# Substitutions in an antibody Fv against a Listeria DUF1871 protein

The target was a DUF1871 domain-containing protein from Listeria.

Target sequence: MRNKVKDVIDEWDPIEVLPFAPSDEYDSEINQIVYFLNRREITDFELADKIEKVFIDAFDDSIIQFTKKEYLAISRKILSENTE

Starting Fv, with VH and VL each numbered sequentially: VH: QVQLVQSGAEVKKPGSSVKVSCKASGGFNRKQIDSWVRQAPGQGLEYLGWILPYRGNSKYNEKFKGRVTITADKSTSTAYMELSSLRSEDTAVYYCARAILGQGGGGGLDYWGQGTMVTVSS VL: DVVMTQSPLSLPVTLGQPASISCRSSQSLLNSDGYTELYWFQQRPGQSPRRLIYKVSNRASGVPDRFSGSGSGTDFTLKISRVEAEDVGVYYCMQNIQTLLTFGQGTKLEIK

Predicted starting complex, target first:
């Protein structure tokens, strides 16, 4: 679970910082998402909303300007068993 | 809007060190990269390296590796560039510049300090 | 290292006439995200550089529309449609495909 979330979030790199930053840069955001996933079953829409909230809270909406459709795509990558 | 204010001009002897400061208005965050660039009199721009001022990790141009150190102090919102073992060829204006990452940033070196003249003479 | 090569290095121009500056990189500046990491800077006499164009063709805030950028891959051009006296200075291209940035040699624009 956590490895899948980390792989998806790091590949996404929403502020384009990972070429500069240590590999743990998004770990706080990843941990919040994993905690949310572990508490109950959730839909892809619910996960998309959580991802959006986590990243807007971390960086604000002047930096993070993705659409709901884009967040939904990230959530579906996390929930997909066939993205290996 | 970010303002970058650098320390004043310095005159140094060969073999000594210089430390130039760059204070940023508005503090440090995870989306910022601070770079140092120099320009010898009548010459072009030469890149020294960068720092993520919030995290503290940095990388240096290999030409200056071993002589340049870039640091940041989050509590004062100030980045520093130190150049050791100074030579006459190090006489230049030293600039700090900041890039803003992410969709809302333009990329590249968005904001520049006013420059700090460092003169190395015997 | 990515080598950035500008031409011409000296560009005398008659007021009101167009100017064109070429920049060539030693490797492609196309990033995996689909953006091309080529930037132009203007340095007026006695001033700090300022960003003129970002990601090939986007004008920075406050830059007049007589400045335009174009190009792809390894070949890029900065154009000034009608040179004004305030355009005197040195113009630099810069790559940001690597975290250690490199600049072209500069093109000094002068009024004839």
């Amino acid at each position: 679970m956590r490895n899948k979330v980390k792989d998806v979030i790091d590949e996404w790199d929403p502020i384009e910082v990972l070429p500069f930053a240590p590999s743990d840069e998004y770990d706080s955001e990843i941990n919040q998402i994993v905690y949310f996933l572990n508490r109950r079953e959730i839909t892809d829409f619910e996960l998309a909303d959580k991802i959006e909230k986590v990243f807007i809270d971390a960086f604000d909406d002047s930096i993070i300007q993705f659409t709901k459709k884009e967040y939904l795509a990230i959530s579906r990558k996390i929930l997909s068993e066939n993205t290996e | 809007q970010v303002q970058l204010v650098q320390s004043g001009a310095e005159v140094k002897k060969p073999g000594s060190s210089v430390k130039v400061s760059c204070k940023a208005s508005g503090g440090f965050n995870r989306k910022q990269i601070d770079s140092w660039v120099r320009q010898a009199p009548g010459q072009g721009l030469e890149y020294l390296g960068w720092i993520l001022p919030y995290r503290g990790n940095s990388k240096y141009n290999e030409k200056f590796k071993g002589r340049v150190t870039i640091t940041a102090d989050k509590s004062t919102s100030t980045a520093y560039m130190e150049l050791s073992s100074l030579r006459s060829e190090d006489t230049a204006v030293y600039y700090c510049a900041r890039a803003i990452l992410g969709q809302g940033g333009g990329g590249g070196l968005d904001y520049w300090g006013q420059g700090t003249m460092v003169t190395v003479s015997s | 290292d990515v080598v950035m090569t500008q031409s011409p290095l000296s560009l005398p121009v008659t007021l009101g006439q167009p100017a064109s500056i070429s920049c060539r990189s030693s490797q492609s500046l196309l990033n995996s995200d689909g953006y091309t990491e080529l930037y132009w800077f203007q340095q007026r006499p006695g001033q700090s550089p300022r960003r003129l164009i970002y990601k090939v063709s986007n004008r920075a805030s406050g830059v007049p529309d007589r400045f335009s950028g174009s190009g792809s891959g390894t070949d890029f051009t900065l154009k000034i449609s009608r040179v004004e006296a305030e355009d005197v200075g040195v113009y630099y291209c810069m790559q940001n495909i690597q975290t250690l940035l490199t600049f072209g040699q500069g093109t000094k624009l002068e009024i004839k």

Nothing was measured in a lab, so every structure and outcome here was a computed prediction.

## Trial 1: VH L101->Y

Honestly, the VH L101->Y mutant looked like a step backward in predicted binding. In CDR-H3, the leucine had rested against target V17 and F20. With tyrosine there was no reliable pose, so I could only guess that the ring was too bulky. The starting design remained the template, meaning the best design so far, on which the next substitution was made.

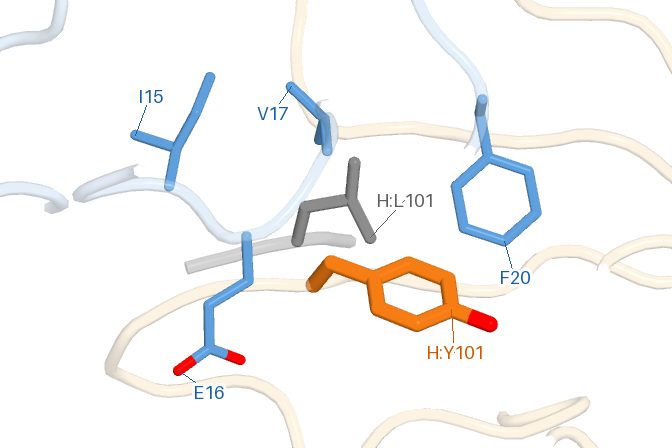
VH L101->Y is shown with the old side chain in gray, the new one in orange, and target I15, E16, V17 and F20 in blue. Dashes in these pictures mark polar contacts in a single prediction; a bond that most other predictions lack is treated as absent in the text.

## Trial 2: VH L52->Y

Binding after VH L52->Y was predicted to be much stronger. This CDR-H2 leucine had touched target V17, F20 and A21. Tyrosine gave up F20, kept the other two, and reached target E25, both packing against it and forming a hydrogen bond. A ring tipped with a hydroxyl probably suited this spot, where a nonpolar patch met an acid. This variant became the template.

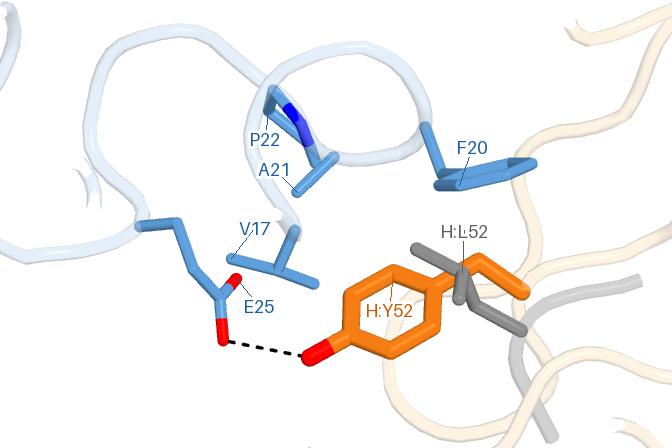
VH L52->Y is shown with target V17, F20, A21, P22 and E25.

## Trial 3: VL D33->K

If I had to sum up the prediction for VL D33->K in a word, it'd be better. The CDR-L1 aspartate had held a negative charge close to target E16. Lysine instead lay against E16 and hydrogen-bonded to the backbone of target W12 and D13. Both the relief of repulsion and the new bonds may have helped, and the lysine joined VH Y52 in the template.

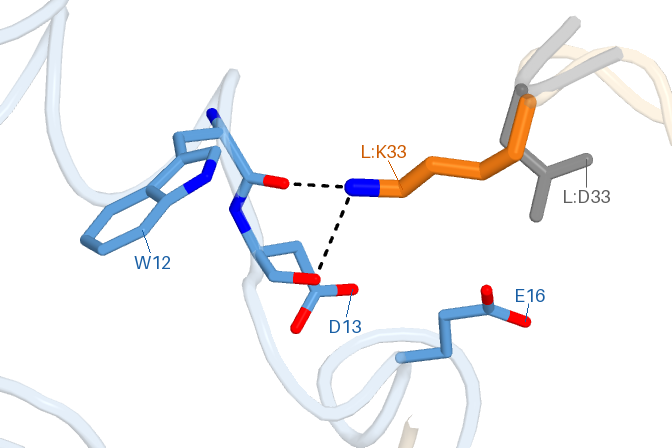
VL D33->K appears with target W12, D13 and E16.

## Trial 4: VH I33->V

VH I33->V seemed to leave predicted affinity intact. At this CDR-H1 position, valine met target F20 as isoleucine had, which suggested that the extra carbon was dispensable. The template kept its isoleucine.

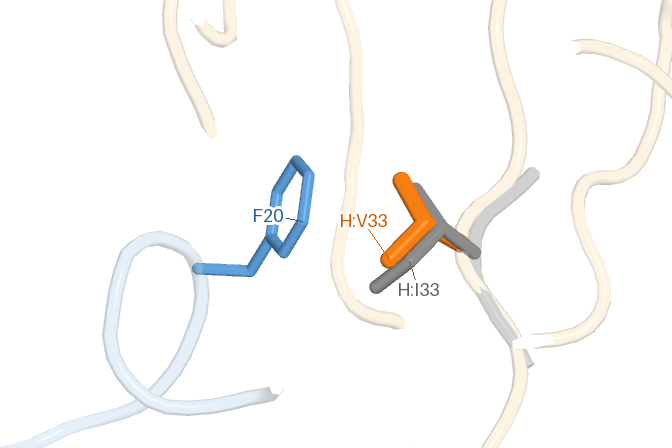
VH I33->V is drawn with target F20.

## Trial 5: VH I100->L

The VH I100->L variant was compared with the template, and its predicted binding was judged equivalent. The CDR-H3 isoleucine had only grazed target I63, and leucine made no consistent contact. There was apparently little to lose, and the template stood.

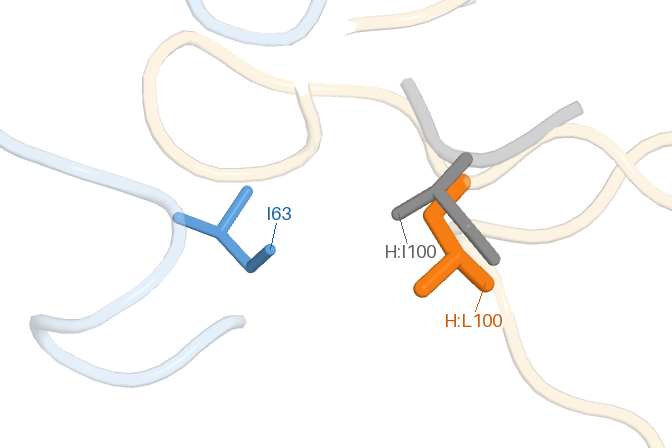
VH I100->L is shown with target I63.

## Trial 6: VH Y54->F

Honestly, the VH Y54->F mutant looked like a wash in the prediction. Either ring at this CDR-H2 position only brushed target E25, so this hydroxyl probably contributed little. The substitution was not kept.

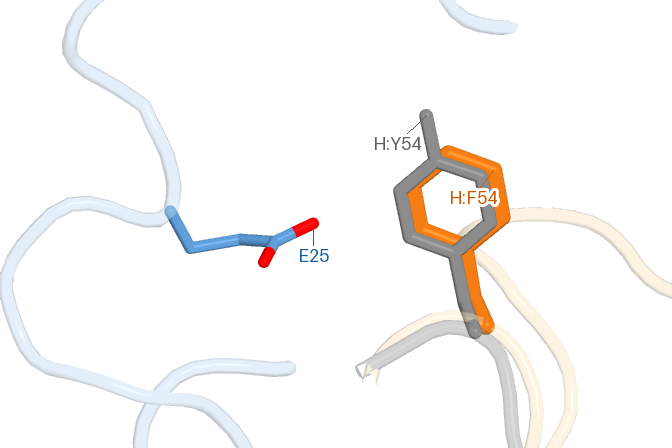
VH Y54->F appears with target E25.

## Trial 7: VH G105->F

Computed binding after VH G105->F was about the same. The CDR-H3 glycine had scarcely reached target I63, and phenylalanine found no stable partner. Nearby, VH G102 lost its backbone hydrogen bond to target I15 at no evident cost. The template was unchanged.

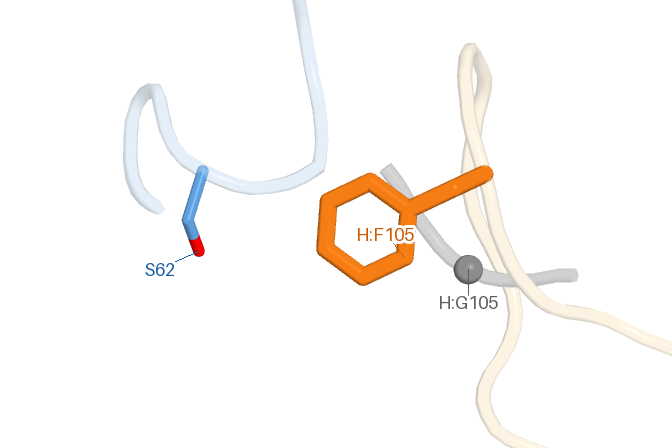
VH G105->F is drawn with target S62.

## Trial 8: VH Q103->R

In a word, the predicted effect of VH Q103->R was neutral. This CDR-H3 glutamine had hydrogen-bonded to the backbone of target Q65 and F66, and through its own backbone to target I63. Arginine preserved the packing against Q65 and F66 and the bond to Q65, but exchanged the other bonds for a salt bridge to target E70. Gains and losses may have cancelled, and the template kept glutamine.

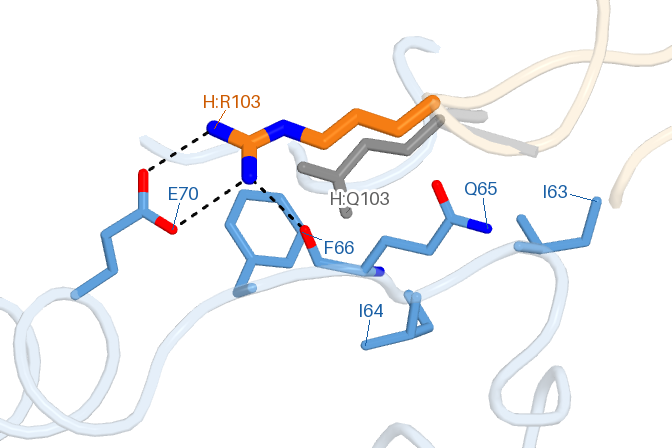
VH Q103->R is shown with target I63, I64, Q65, F66 and E70.

## Trial 9: VH Y52->I

VH Y52->I seemed to diminish predicted affinity sharply. Isoleucine touched target F20 and A21 but lacked the tyrosine's contacts with V17 and E25, including the hydrogen bond. Remember that leucine had also missed E25 and fared far worse than tyrosine. I took that as a sign that reaching the acid mattered here. Tyrosine stayed.

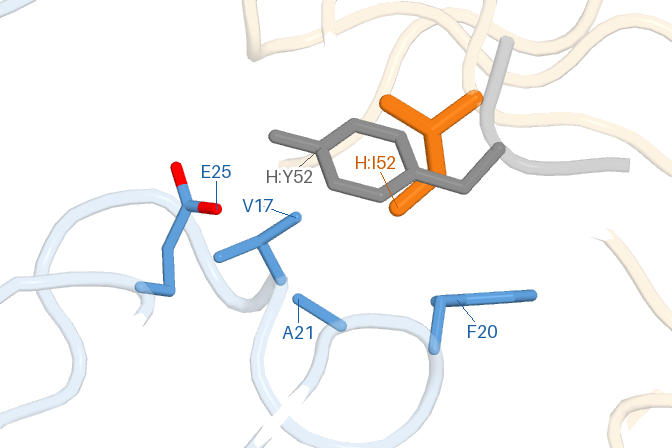
VH Y52->I appears with target V17, F20, A21 and E25.

## Trial 10: VH G104->M

Set against the template, the VH G104->M variant was judged equivalent in modelled binding. The CDR-H3 glycine had skimmed target S62, I63 and Q65, while methionine made no lasting contact. Its long side chain apparently found nothing to hold, and it was not carried forward.

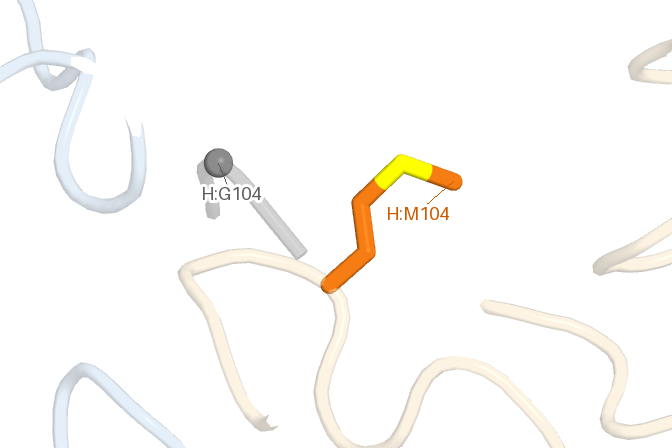
VH G104->M is shown with the old binder laid onto the new pose and no target residue near enough to draw.

## Trial 11: VH W50->I

Frankly, the VH W50->I mutant looked like a setback for predicted binding. Both CDR-H2 residues touched target F20, but the surroundings shifted. VH N57 lost its hydrogen bond to the F20 backbone, VH L101 came off F20, and VH G102 lost its bond to target I15.

New contacts did not compensate: VH K31 met target F59, VH N57 met target A21, and VH K59 bonded to the backbone of target P19. The broad tryptophan ring may have kept its neighbors seated, and it remained in the template.

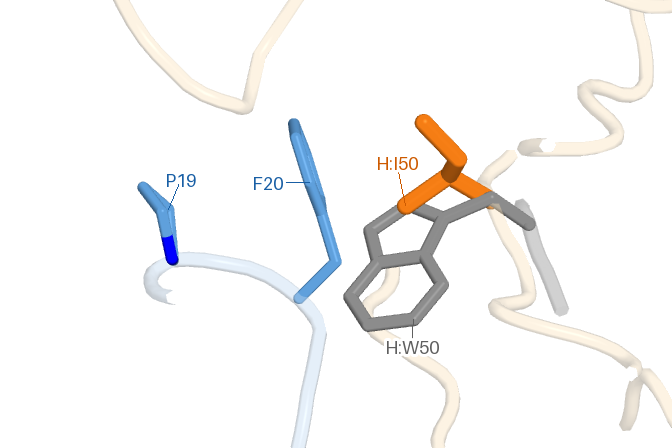
VH W50->I is drawn with target P19 and F20.

## Trial 12: VH G104->A

Binding after VH G104->A was expected to be much the same. Like methionine, alanine lost the glycine's faint contacts with target S62, I63 and Q65. The position seemed to tolerate a side chain without profiting from it, so the template kept glycine.

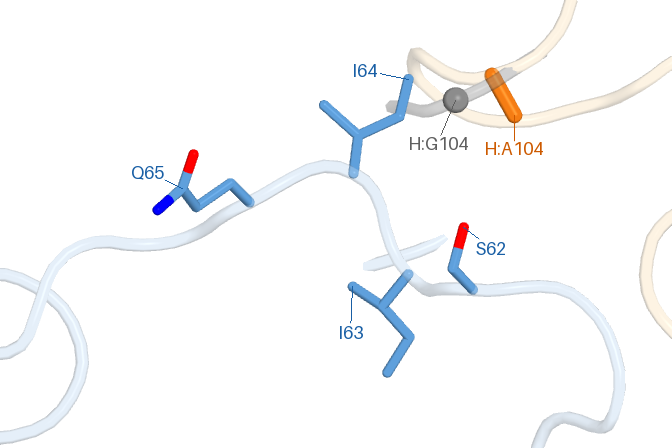
VH G104->A is shown with target S62, I63, I64 and Q65.

## Trial 13: VH I33->P

If I had to sum up the prediction for VH I33->P, it'd be far worse. Isoleucine had leaned on target F20, but the proline variant gave no trustworthy pose, so contacts could not explain the drop. Since valine had been tolerated, I suspected that proline's constrained backbone and missing amide hydrogen disturbed CDR-H1. The template stood.

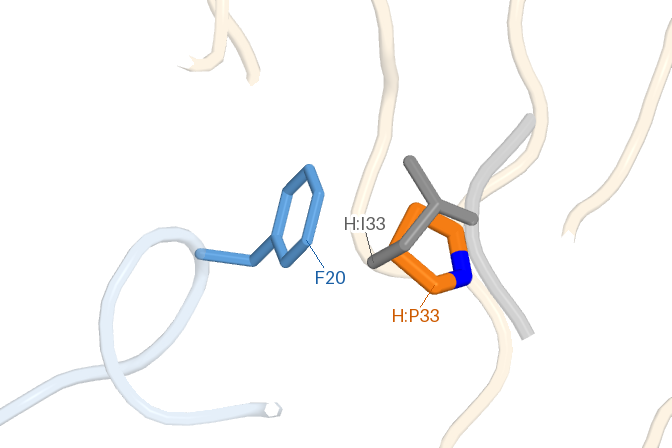
VH I33->P appears with target F20.

## Trial 14: VH L101->P

VH L101->P seemed to reduce modelled affinity. Proline touched target E16 in place of V17 and F20. Along the loop, VH G102 lost its backbone bond to target I15, and VH Q103 lost both its backbone bond to target I63 and its packing against Q65. VH K31 did gain a contact with target I15.

With tyrosine and proline both falling short, leucine probably offered a shape that fitted the patch without disturbing CDR-H3. It stayed in the template.

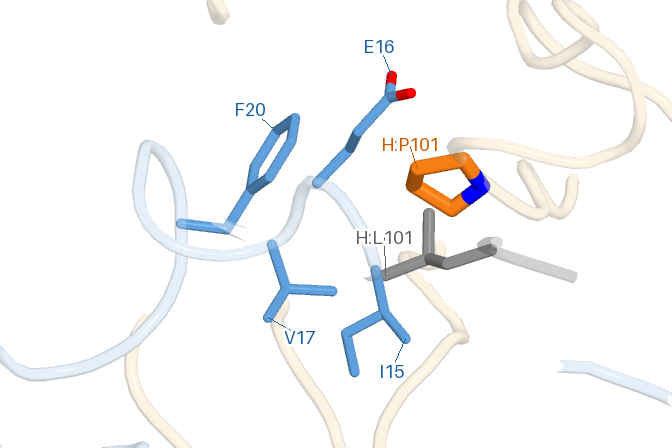
VH L101->P is drawn with target I15, E16, V17 and F20.

## Trial 15: VH R30->N

The VH R30->N variant was weighed against the template, and its predicted binding was judged much worse. The CDR-H1 arginine had formed salt bridges with target E25 and E29, hydrogen-bonded to the E25 backbone, and lain against F59. Asparagine kept only the F59 contact, presumably because it lacked the reach and charge to engage the acids. Arginine was retained.

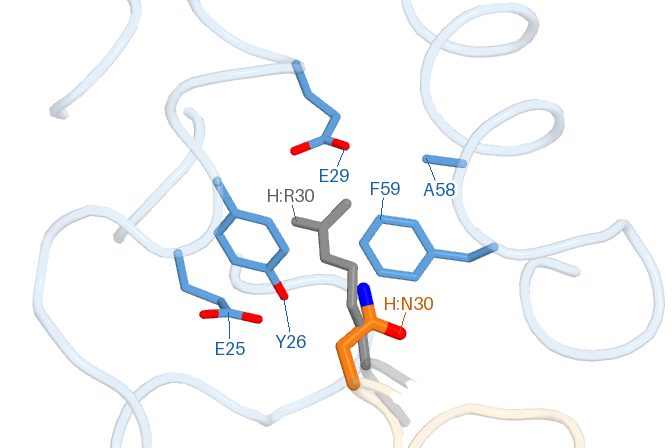
VH R30->N is shown with target E25, Y26, E29, A58 and F59.

## Trial 16: VH R55->F

Honestly, the VH R55->F mutant looked like a big step backward in computed binding. Phenylalanine kept this CDR-H2 position against target P22 but gave up the salt bridges to D24 and E25. Elsewhere, VH L101 traded target F20 for I15, and VH G104 gained a backbone bond to target I63. The lost charge pairing was the likeliest cause, and the template kept arginine.

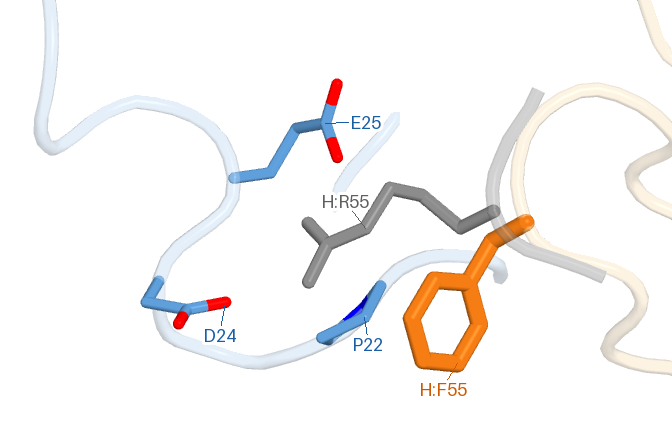
VH R55->F appears with target P22, D24 and E25.

## Trial 17: VH K31->N

Binding after VH K31->N was predicted to be stronger. In the template, this CDR-H1 lysine had touched target I63 and formed a salt bridge with D60. Asparagine kept only the I63 contact, and VH Q103 lost its backbone bond to that same residue. The contacts did not explain the gain, but this variant became the template.

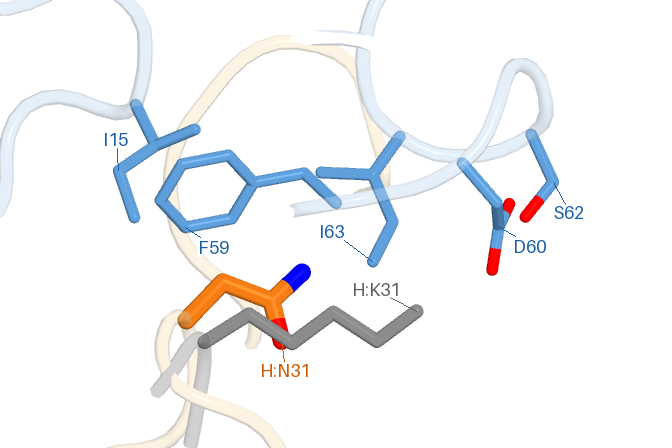
VH K31->N is drawn with target I15, F59, D60, S62 and I63.

## VH L52->Y, VL D33->K and VH K31->N together

The best design carried these three substitutions, and its predicted binding was far better than that of the start, with a confidently modelled interface.

Final Fv: VH: QVQLVQSGAEVKKPGSSVKVSCKASGGFNRNQIDSWVRQAPGQGLEYLGWIYPYRGNSKYNEKFKGRVTITADKSTSTAYMELSSLRSEDTAVYYCARAILGQGGGGGLDYWGQGTMVTVSS VL: DVVMTQSPLSLPVTLGQPASISCRSSQSLLNSKGYTELYWFQQRPGQSPRRLIYKVSNRASGVPDRFSGSGSGTDFTLKISRVEAEDVGVYYCMQNIQTLLTFGQGTKLEIK

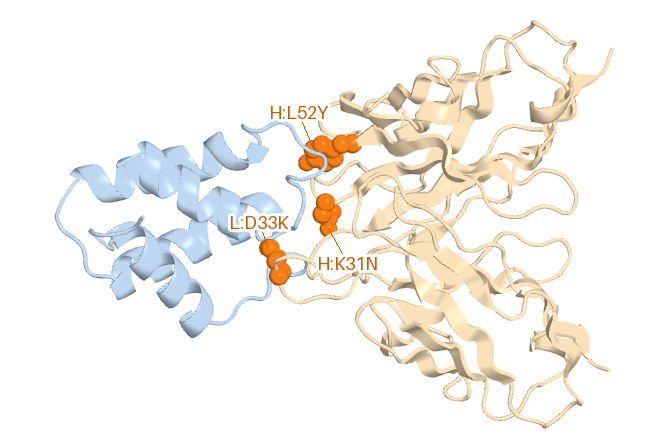
The whole final complex is shown with the target in pale blue, the binder in pale orange, and the side chains from VH K31->N, VH L52->Y and VL D33->K as orange spheres.

So what did this target want? First, the predictions favored long, positive side chains facing its acids: VH R30 at target E25 and E29, VH R55 at target D24 and E25, and VL K33 beside target E16. Charge was no universal rule, though, since neutral asparagine beat lysine at VH 31.

They also favored well-fitted nonpolar packing around target V17 and F20, with tryptophan at VH 50, leucine at VH 101, and isoleucine or valine at VH 33. Tyrosine at VH 52 linked that patch to target E25. By contrast, the substitutions tried at VH 54, 100, 103, 104 and 105 made little difference.

What the predictions argued against was stripping the charge from VH 30 or 55, putting an acid at VL 33, replacing the rings at VH 50 or 52 with aliphatic side chains, placing tyrosine at VH 101, or introducing proline at VH 33 or 101.